Target, a transposase from Alphaproteobacteria: MLRRLLAQRLAQIERQVARVEATMHALVASDAEPVARLDILVSIPGISIASATALLADMPELGAITGKEAAALAGLAPMSRQSGQWQGQERIQGGRRAVRQALFMPTLCAIQHKSAARAKFEDLVQAGKPRKVAVTAVMRKLIVLANALLRDRLKWAPEPA

Starting design, an 83-residue minibinder: MRRRRRRQRRLRRYIKRALRRVLGKGDPRLEKILEYAFFMFLHGGGSLEEAVEIVADVFDLSPEEEEVLRRAAEIVEEELRRE

Computed backbone of the complex, before any changes:
């Protein structure tokens, strides 16, 4: 009984997710440029339609800015103050919470598998960095990559070994 | 594939139960965030406490929400150990 109820709830949630995704896709498809941008983002391993849609909705300037600006807007820029004249304002800038949250699961997928992202994560941890710093660094690389691909209108391809 | 899917369903069940115990009600948002913490814990190395700290920062949780996750995570971890 409980297992059947859980299966029914999961199926309901899956249908709700599918409906939301279809609505998002229909809204994006009203303009051919957003469809092309969605296709580029989804090409990145670990980025789902839901994640890509959230990125485009919450950072529409993605692809038209620098990688540094994209990282900063996502709240993923390094927290150190280079000049030193500020007074506590340069703590973790909140950035766009929805963008940062949309990047998290793709980041975990990237570090789970053998990849450049996993190698970077492991290198930072071996160098003594907290895992939070290593995760943030991979998230930053991912948004910088997404920005570059949208800027250049290129789908993702694996880097040469 | 069937084995991985079965483990994920069991994890989600434990998470839902643990959060209901700690909060007195369901919270699908926190359930998902705690699932992410366990994904980080199981695949990223380190401690479960560290994984909770990471998701609390990423998802901008309040100190109260983070404590809820920490307590729920302990309950789930205990359930996983028994199996």
């Amino acid at each position: 009984m409980l297992r059947r109820l859980l299966a029914q709830r999961l199926a309901q949630i899956e249908r709700q997710v599918a409906r939301v995704e279809a609505t998002m896709h229909a809204l994006v498809a009203s303009d051919a440029e957003p469809v092309a941008r969605l296709d580029i983002l989804v090409s990145i391993p670990g980025i789902s339609i839901a994640s890509a849609t959230a990125l485009l909705a919450d950072m529409p300037e993605l692809g038209a800015i620098t990688g540094k600006e994209a990282a900063a807007l996502a709240g993923l820029a390094p927290m150190s103050r280079q000049s030193g004249q500020w007074q506590g304002q340069e703590r973790i800038q909140g950035g766009r919470r929805a963008v940062r949250q949309a990047l998290f699961m793709p980041t975990l997928c990237a570090i789970q598998h053998k990849s450049a992202a996993r190698a970077k994560f492991e290198d930072l941890v071996q160098a003594g960095k907290p895992r939070k710093v290593a995760v943030t660094a991979v998230m930053r690389k991912l948004i910088v990559l997404a920005n570059a691909l949208l800027r250049d209108r290129l789908k993702w391809a694996p880097e040469p070994a | 594939m069937r084995r991985r899917r079965r483990r994920q369903r069991r994890l989600r069940r434990y998470i839902k139960r643990a959060l209901r115990r700690v909060l007195g009600k369901g919270d699908p948002r926190l359930e998902k965030i705690l699932e992410y913490a366990f994904f980080m814990f199981l695949h990223g190395g380190g401690s479960l406490e560290e994984a909770v700290e990471i998701v609390a920062d990423v998802f901008d949780l309040s100190p109260e929400e983070e404590e809820v996750l920490r307590r729920a995570a302990e309950i789930v971890e205990e359930e996983l150990r028994r199996e």

The site is a mostly helical surface. Target residues Phe104, Met105, Leu108, Val135 and Met139 form a hydrophobic center, bordered by Gln101, Gln112 and the positively charged Arg97, Arg100, Arg131 and Lys132. The binder covers the center with Tyr36, Phe39 and Met40 from helix 2 and Ile54, Val55, Val58 and Phe59 from helix 3, while its Glu50, Asp57 and Asp60 face the charged rim. All structures and binding outcomes here come from computation, not measurement.

The predicted effect of Tyr36 to Ile on binding is detrimental. Both side chains reach from helix 2 to target Phe104 and Met105, but the contacts around them change. Binder Met40 loses target Phe121, Arg131 and Val135, while binder Phe39 gains target Cys109 and binder Asp57 forms a salt bridge with target Lys132. A beta-branched side chain may seat the helix differently, at a cost to Met40 that these gains do not repay. The starting design remains the current lead.

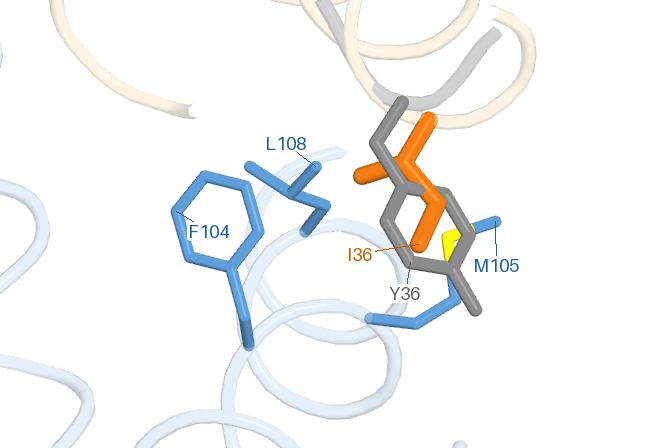
Tyr36 to Ile beside target Phe104, Met105 and Leu108, with the old side chain in gray, the new one in orange and target residues in blue. Each close-up shows one of several predicted models, with close polar atoms joined by dashes; a bond that most other predictions lack is treated as absent in the text.

Val55 to Thr appears to improve predicted binding to the target. This helix 3 position rests against target Phe104 before and after. Threonine keeps the shape of valine while exchanging a methyl group for a hydroxyl, and the unchanged contact does not explain the gain. This design becomes the current lead.

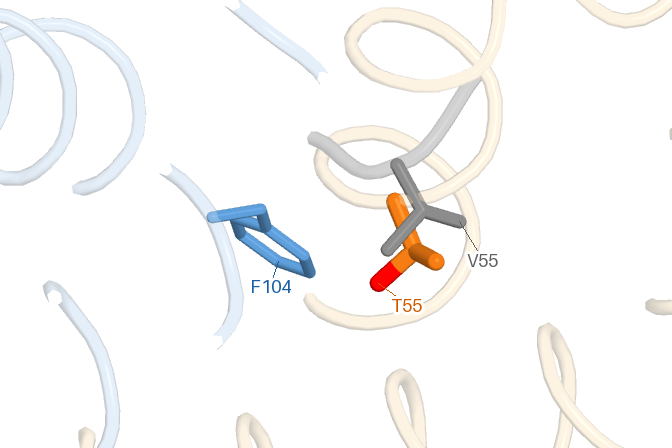
Val55 to Thr beside target Phe104.

If Tyr36 to Leu, Val58 to Arg and Phe59 to Arg are introduced into the binder, binding is expected to weaken greatly. In the current lead all three positions touch target Phe104. Val58 also meets target Arg100 and Gln101, and the backbone of Phe59 hydrogen bonds to that glutamine. The variant cannot be placed reliably on the target. Two arginines plausibly suit neither the hydrophobic center nor its positive border, though no single substitution can be blamed. None is kept.

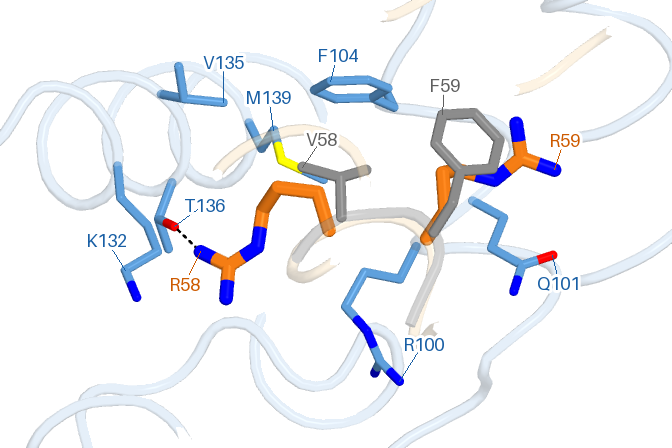
Val58 to Arg and Phe59 to Arg, with target residues including Arg100, Gln101, Phe104 and Met139.

In the variant with Val58 to Arg and Phe59 to Asn, predicted recognition of the target is far poorer than in the current lead. Again no dependable bound arrangement emerges, this time with binder Tyr36 intact, so changing the end of helix 3 is enough to do the damage. The likely cause is that charged and polar groups replace the nonpolar cover over target Phe104. The design is set aside.

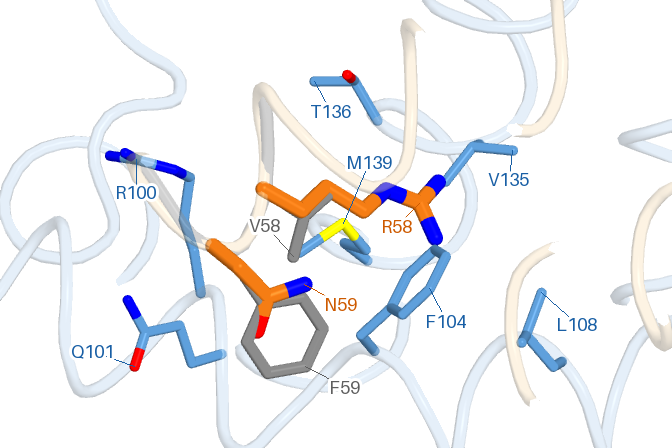
Val58 to Arg and Phe59 to Asn, overlaid on the current lead's pose near target Arg100, Gln101 and Phe104.

Engineered into the current lead, Phe39 to Tyr and Val58 to Gly sharply loosen modelled binding. Tyr39 keeps the contacts with target Met105 and Leu108, adds Cys109 and Gln112, and hydrogen bonds to the latter. Gly58, however, only grazes target Gln101 and Phe104, where valine sat against both and against Arg100. Glycine removes packing and tends to destabilize helices, which makes it the likelier culprit, although the two substitutions are not tested apart. Both are dropped.

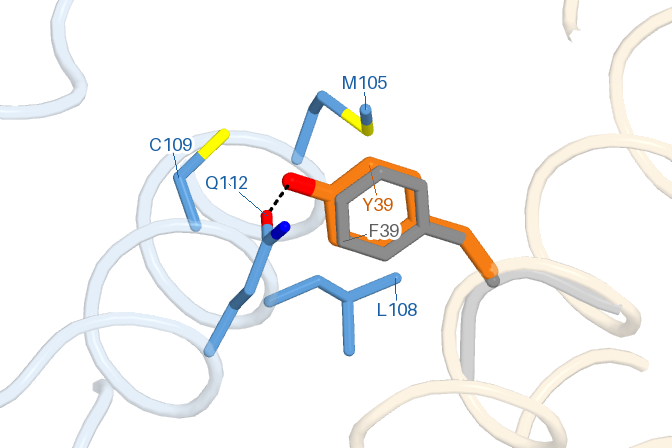
Phe39 to Tyr with target Met105, Leu108, Cys109 and Gln112.

The combined effect of Phe39 to Gln, Ile54 to Ala and Phe59 to Tyr on computed binding is unfavorable. Gln39 holds target Met105 but lets go of Leu108. Ala54 reaches only target Lys132, whereas isoleucine also spanned Phe104 and Arg131, and binder Glu50 stops packing against that arginine. Tyr59 still lies on target Gln101 and Phe104, without the backbone hydrogen bond. Thinner hydrophobic contact on both helices is a reasonable explanation, and the current lead stands.

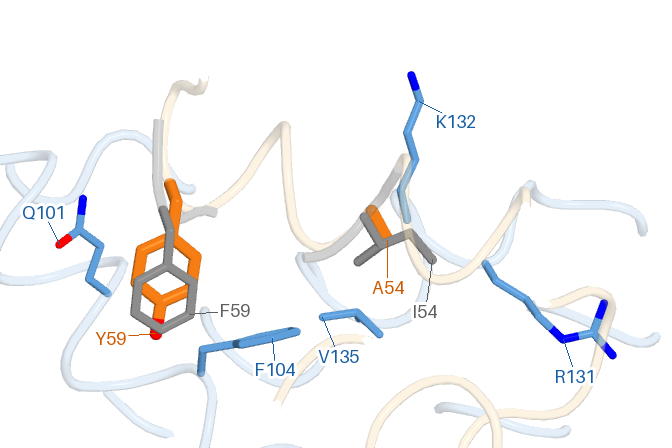
Ile54 to Ala and Phe59 to Tyr with target Gln101, Phe104, Arg131, Lys132 and Val135.

Together, Tyr36 to Asn, Gly44 to Ala and Gly46 to Ser appear to impair predicted binding. Asn36 still touches target Phe104 and Met105. In the loop between helices 2 and 3, Ala44 gives up the backbone hydrogen bond to target Arg131 and finds little packing in return, while Ser46, like glycine, hardly meets the target. Binder Met40 loses target Val135, although binder Phe39 gains target Cys109 and binder His43 hydrogen bonds to target Gln112. The altered loop may be responsible, but its share cannot be separated, and nothing is carried forward.

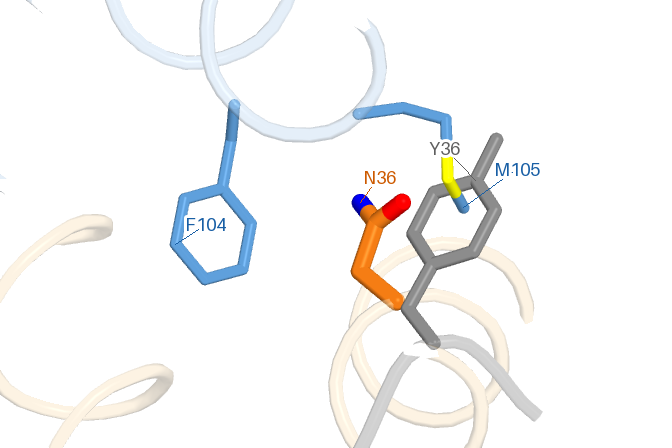
Tyr36 to Asn beside target Phe104 and Met105.

If Glu50 to Trp, Ile54 to Val and Phe59 to Met are introduced, binding is predicted to become much weaker. The modelled complex is too uncertain for new contacts to be read. Tryptophan cannot make the salt bridge that Glu50 forms with target Arg131, valine shortens a side chain that spanned target Phe104, Arg131 and Lys132, and methionine removes an aromatic ring next to target Phe104. Any of these could contribute, and all are discarded.

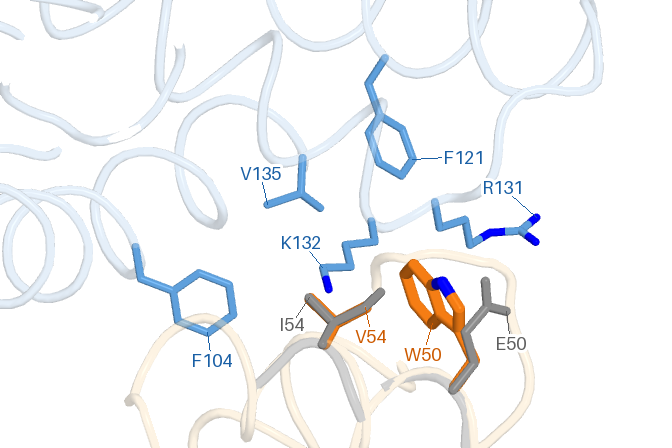
Ile54 to Val and Glu50 to Trp, overlaid on the current lead's pose near target Phe104, Phe121, Arg131 and Lys132.

In the Gly46 to Ala variant, computed recognition of the target is much poorer than in the current lead. Neither residue does more than brush target Arg131, yet that arginine loses its hydrogen bond with the backbone of binder Gly44 and its packing with binder Glu50. Binder Met40 also leaves target Val135. Glycine allows backbone angles that are costly for other residues, so it probably shapes this loop and positions its neighbors. Gly46 stays.

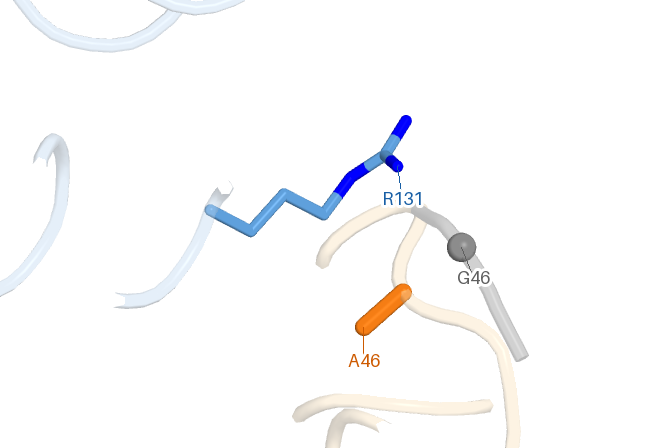
Gly46 to Ala near target Arg131.

Built into the current lead, Asp60 to Lys loosens predicted binding. Aspartate, in the loop after helix 3, forms a salt bridge with target Arg97. Lysine instead touches target Gly94 and Arg100 and hydrogen bonds to the backbone of target Gly75. The binder shifts, and its Ile54 comes off target Phe104, while its Tyr36 and His43 gain contacts with target Gln101 and Gln112, respectively. This arginine-rich edge seems to prefer an acidic partner, and the lysine is not kept.

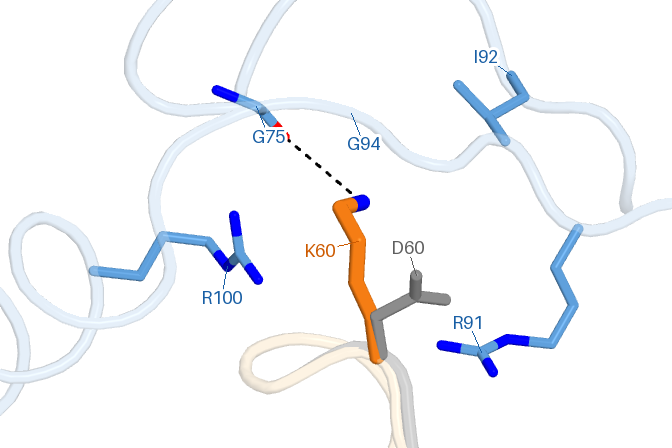
Asp60 to Lys, with the earlier binder overlaid on the new pose near target Gly75, Arg91, Ile92, Gly94 and Arg100.

The effect of Met40 to Ile, Gly44 to Ser and Ile54 to Arg on modelled binding is severely detrimental. In the current lead, Met40 lies against target Leu108 and Val135, Gly44 hydrogen bonds to target Arg131, and Ile54 sits among target Phe104, Arg131 and Lys132. No trustworthy placement is found for the variant. Repulsion between Arg54 and the two basic target residues is plausible, but the other substitutions may matter too. The current lead is unchanged.

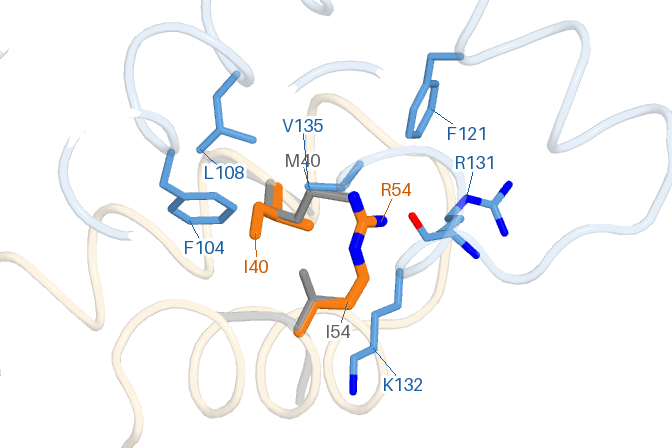
Ile54 to Arg and Met40 to Ile, overlaid on the current lead's pose near target Phe104, Leu108, Arg131, Lys132 and Val135.

Arg4 to Lys appears to have essentially no effect on predicted binding. The arginine, in helix 1, only skims target Gln112, and lysine makes no lasting contact. Exchanging one positive side chain for another at the periphery presumably changes little. The current lead retains Arg4.

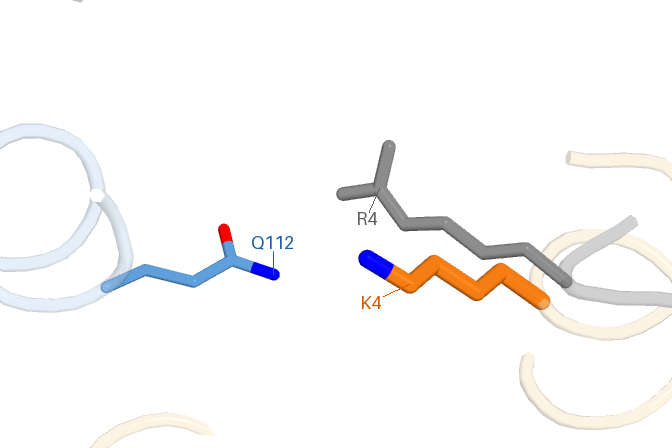
Arg4 to Lys with target Gln112.

If Tyr36 to Gln and Gly44 to Leu are introduced into the binder, binding is expected to improve. Gln36 keeps the contacts with target Phe104 and Met105, so an aromatic ring is not essential there. Leu44 trades the backbone hydrogen bond to target Arg131 for packing against target Leu108 and Ile111, a nonpolar patch that alanine was apparently too short to reach. Binder Phe39 gains target Cys109, binder His43 hydrogen bonds to target Gln112, and binder Met40 loses target Val135. The same secondary changes accompany the poorer Ala44 design, which points toward the leucine without isolating it. Both substitutions enter the current lead.

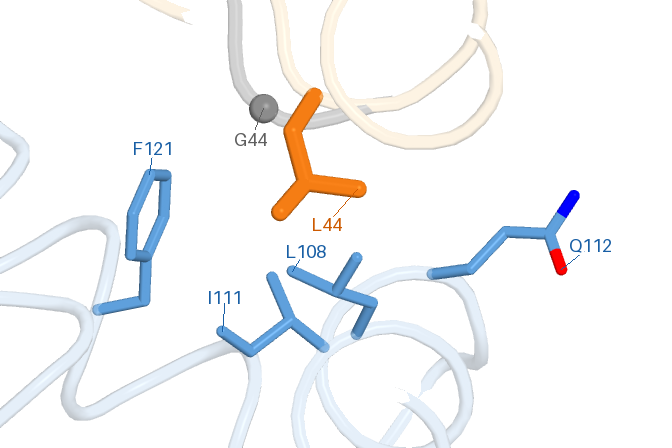
Gly44 to Leu with target Leu108, Ile111, Gln112 and Phe121.

In the variant carrying Val58 to Phe, Asp60 to Glu and Glu66 to Arg, predicted recognition of the target is improved over the current lead. Val58 there touches target Phe104 and Met139 and makes a backbone hydrogen bond to Arg100. Phe58 lacks that bond but keeps both packing partners and extends to target Lys132, Val135 and Thr136. Asp60 had come to merely rest against target Arg97, whereas the longer Glu60 forms salt bridges with both Arg97 and Arg100. Arg66, in helix 4, has no persistent contact, and binder Ile54 loses target Phe104. Fuller hydrophobic packing and better charge pairing may both help. All three substitutions are carried forward.

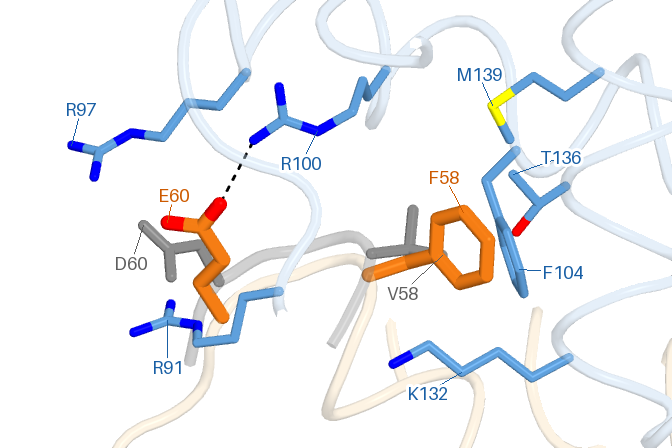
Val58 to Phe and Asp60 to Glu, with target residues including Arg97, Arg100, Phe104, Lys132, Thr136 and Met139.

Engineered into the current lead, the reversion Leu44 to Gly loosens computed binding. Leucine by now touches target Leu108, Ile111 and Phe121. Glycine gives these up and restores the backbone hydrogen bond to target Arg131, while binder Met40 regains target Val135 and binder Phe58 picks up target Ile92. This design isolates position 44 and suggests that its nonpolar packing is worth more than the recovered contacts. Leu44 is retained.

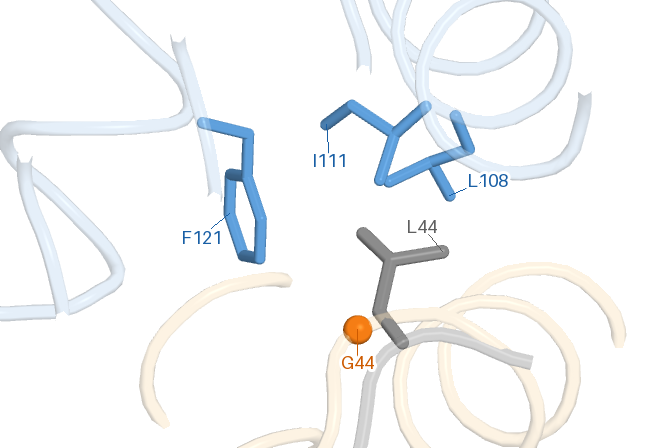
Leu44 to Gly with target Leu108, Ile111 and Phe121.

The predicted effect of Arg5 to Glu and Glu77 to Arg on binding is about neutral. These positions lie in helices 1 and 4, and neither engages the target consistently before or after. The two charge reversals also leave the net charge unchanged, so the target probably senses little difference. They are not adopted.

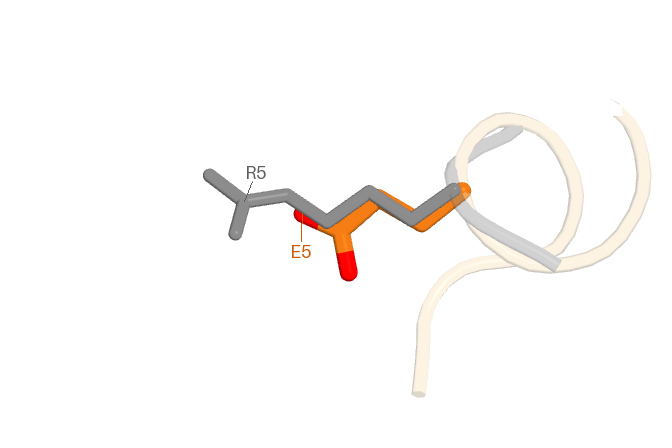
Arg5 to Glu, with the earlier binder overlaid on the new pose and no target residue close enough to draw.

The best design overall carries Tyr36 to Gln, Gly44 to Leu, Val55 to Thr, Val58 to Phe, Asp60 to Glu and Glu66 to Arg. Its interface is modelled with confidence, and it is predicted to bind far better than the starting design.

Final sequence: MRRRRRRQRRLRRYIKRALRRVLGKGDPRLEKILEQAFFMFLHLGGSLEEAVEITADFFELSPEEREVLRRAAEIVEEELRRE

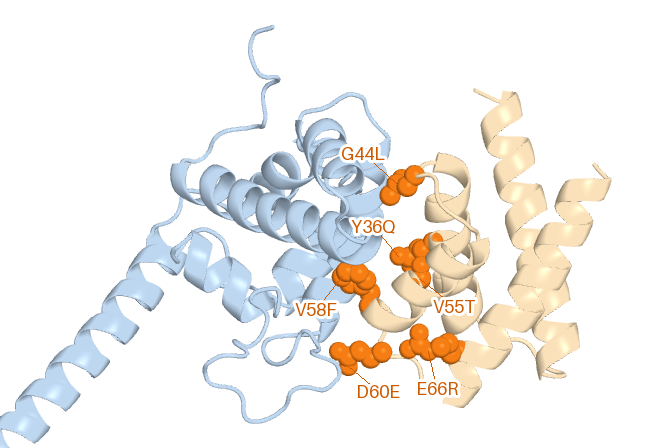
The whole final complex, with the target in pale blue, the binder in pale orange and side chains that differ from the start as orange spheres.

The predictions favor a binder that covers the target's hydrophobic center with large nonpolar side chains. Binder Phe58 and Phe59 flank target Phe104, binder Phe39 and Met40 cover target Leu108, and binder Leu44 extends the cover to target Ile111 and Phe121. Binder Ile54 lies against target Arg131 and Lys132. Some neutral polar residues fit beside target Phe104, with threonine preferred to valine at binder position 55 and glutamine accommodated at 36. Around the rim the predictions favor acids, pairing binder Glu50 with target Arg131, Asp57 with target Lys132, and Glu60 with target Arg97 and Arg100.

Single substitutions argue against isoleucine at binder position 36, a return to glycine at 44, alanine in place of Gly46 and lysine at 60. Combined substitutions argue, less specifically, against arginine at 54, 58 or 59, smaller side chains at 39, 54 or 58, and losing the acid at 50. The positions sampled in helices 1 and 4 lie outside the main interface and appear to tolerate change.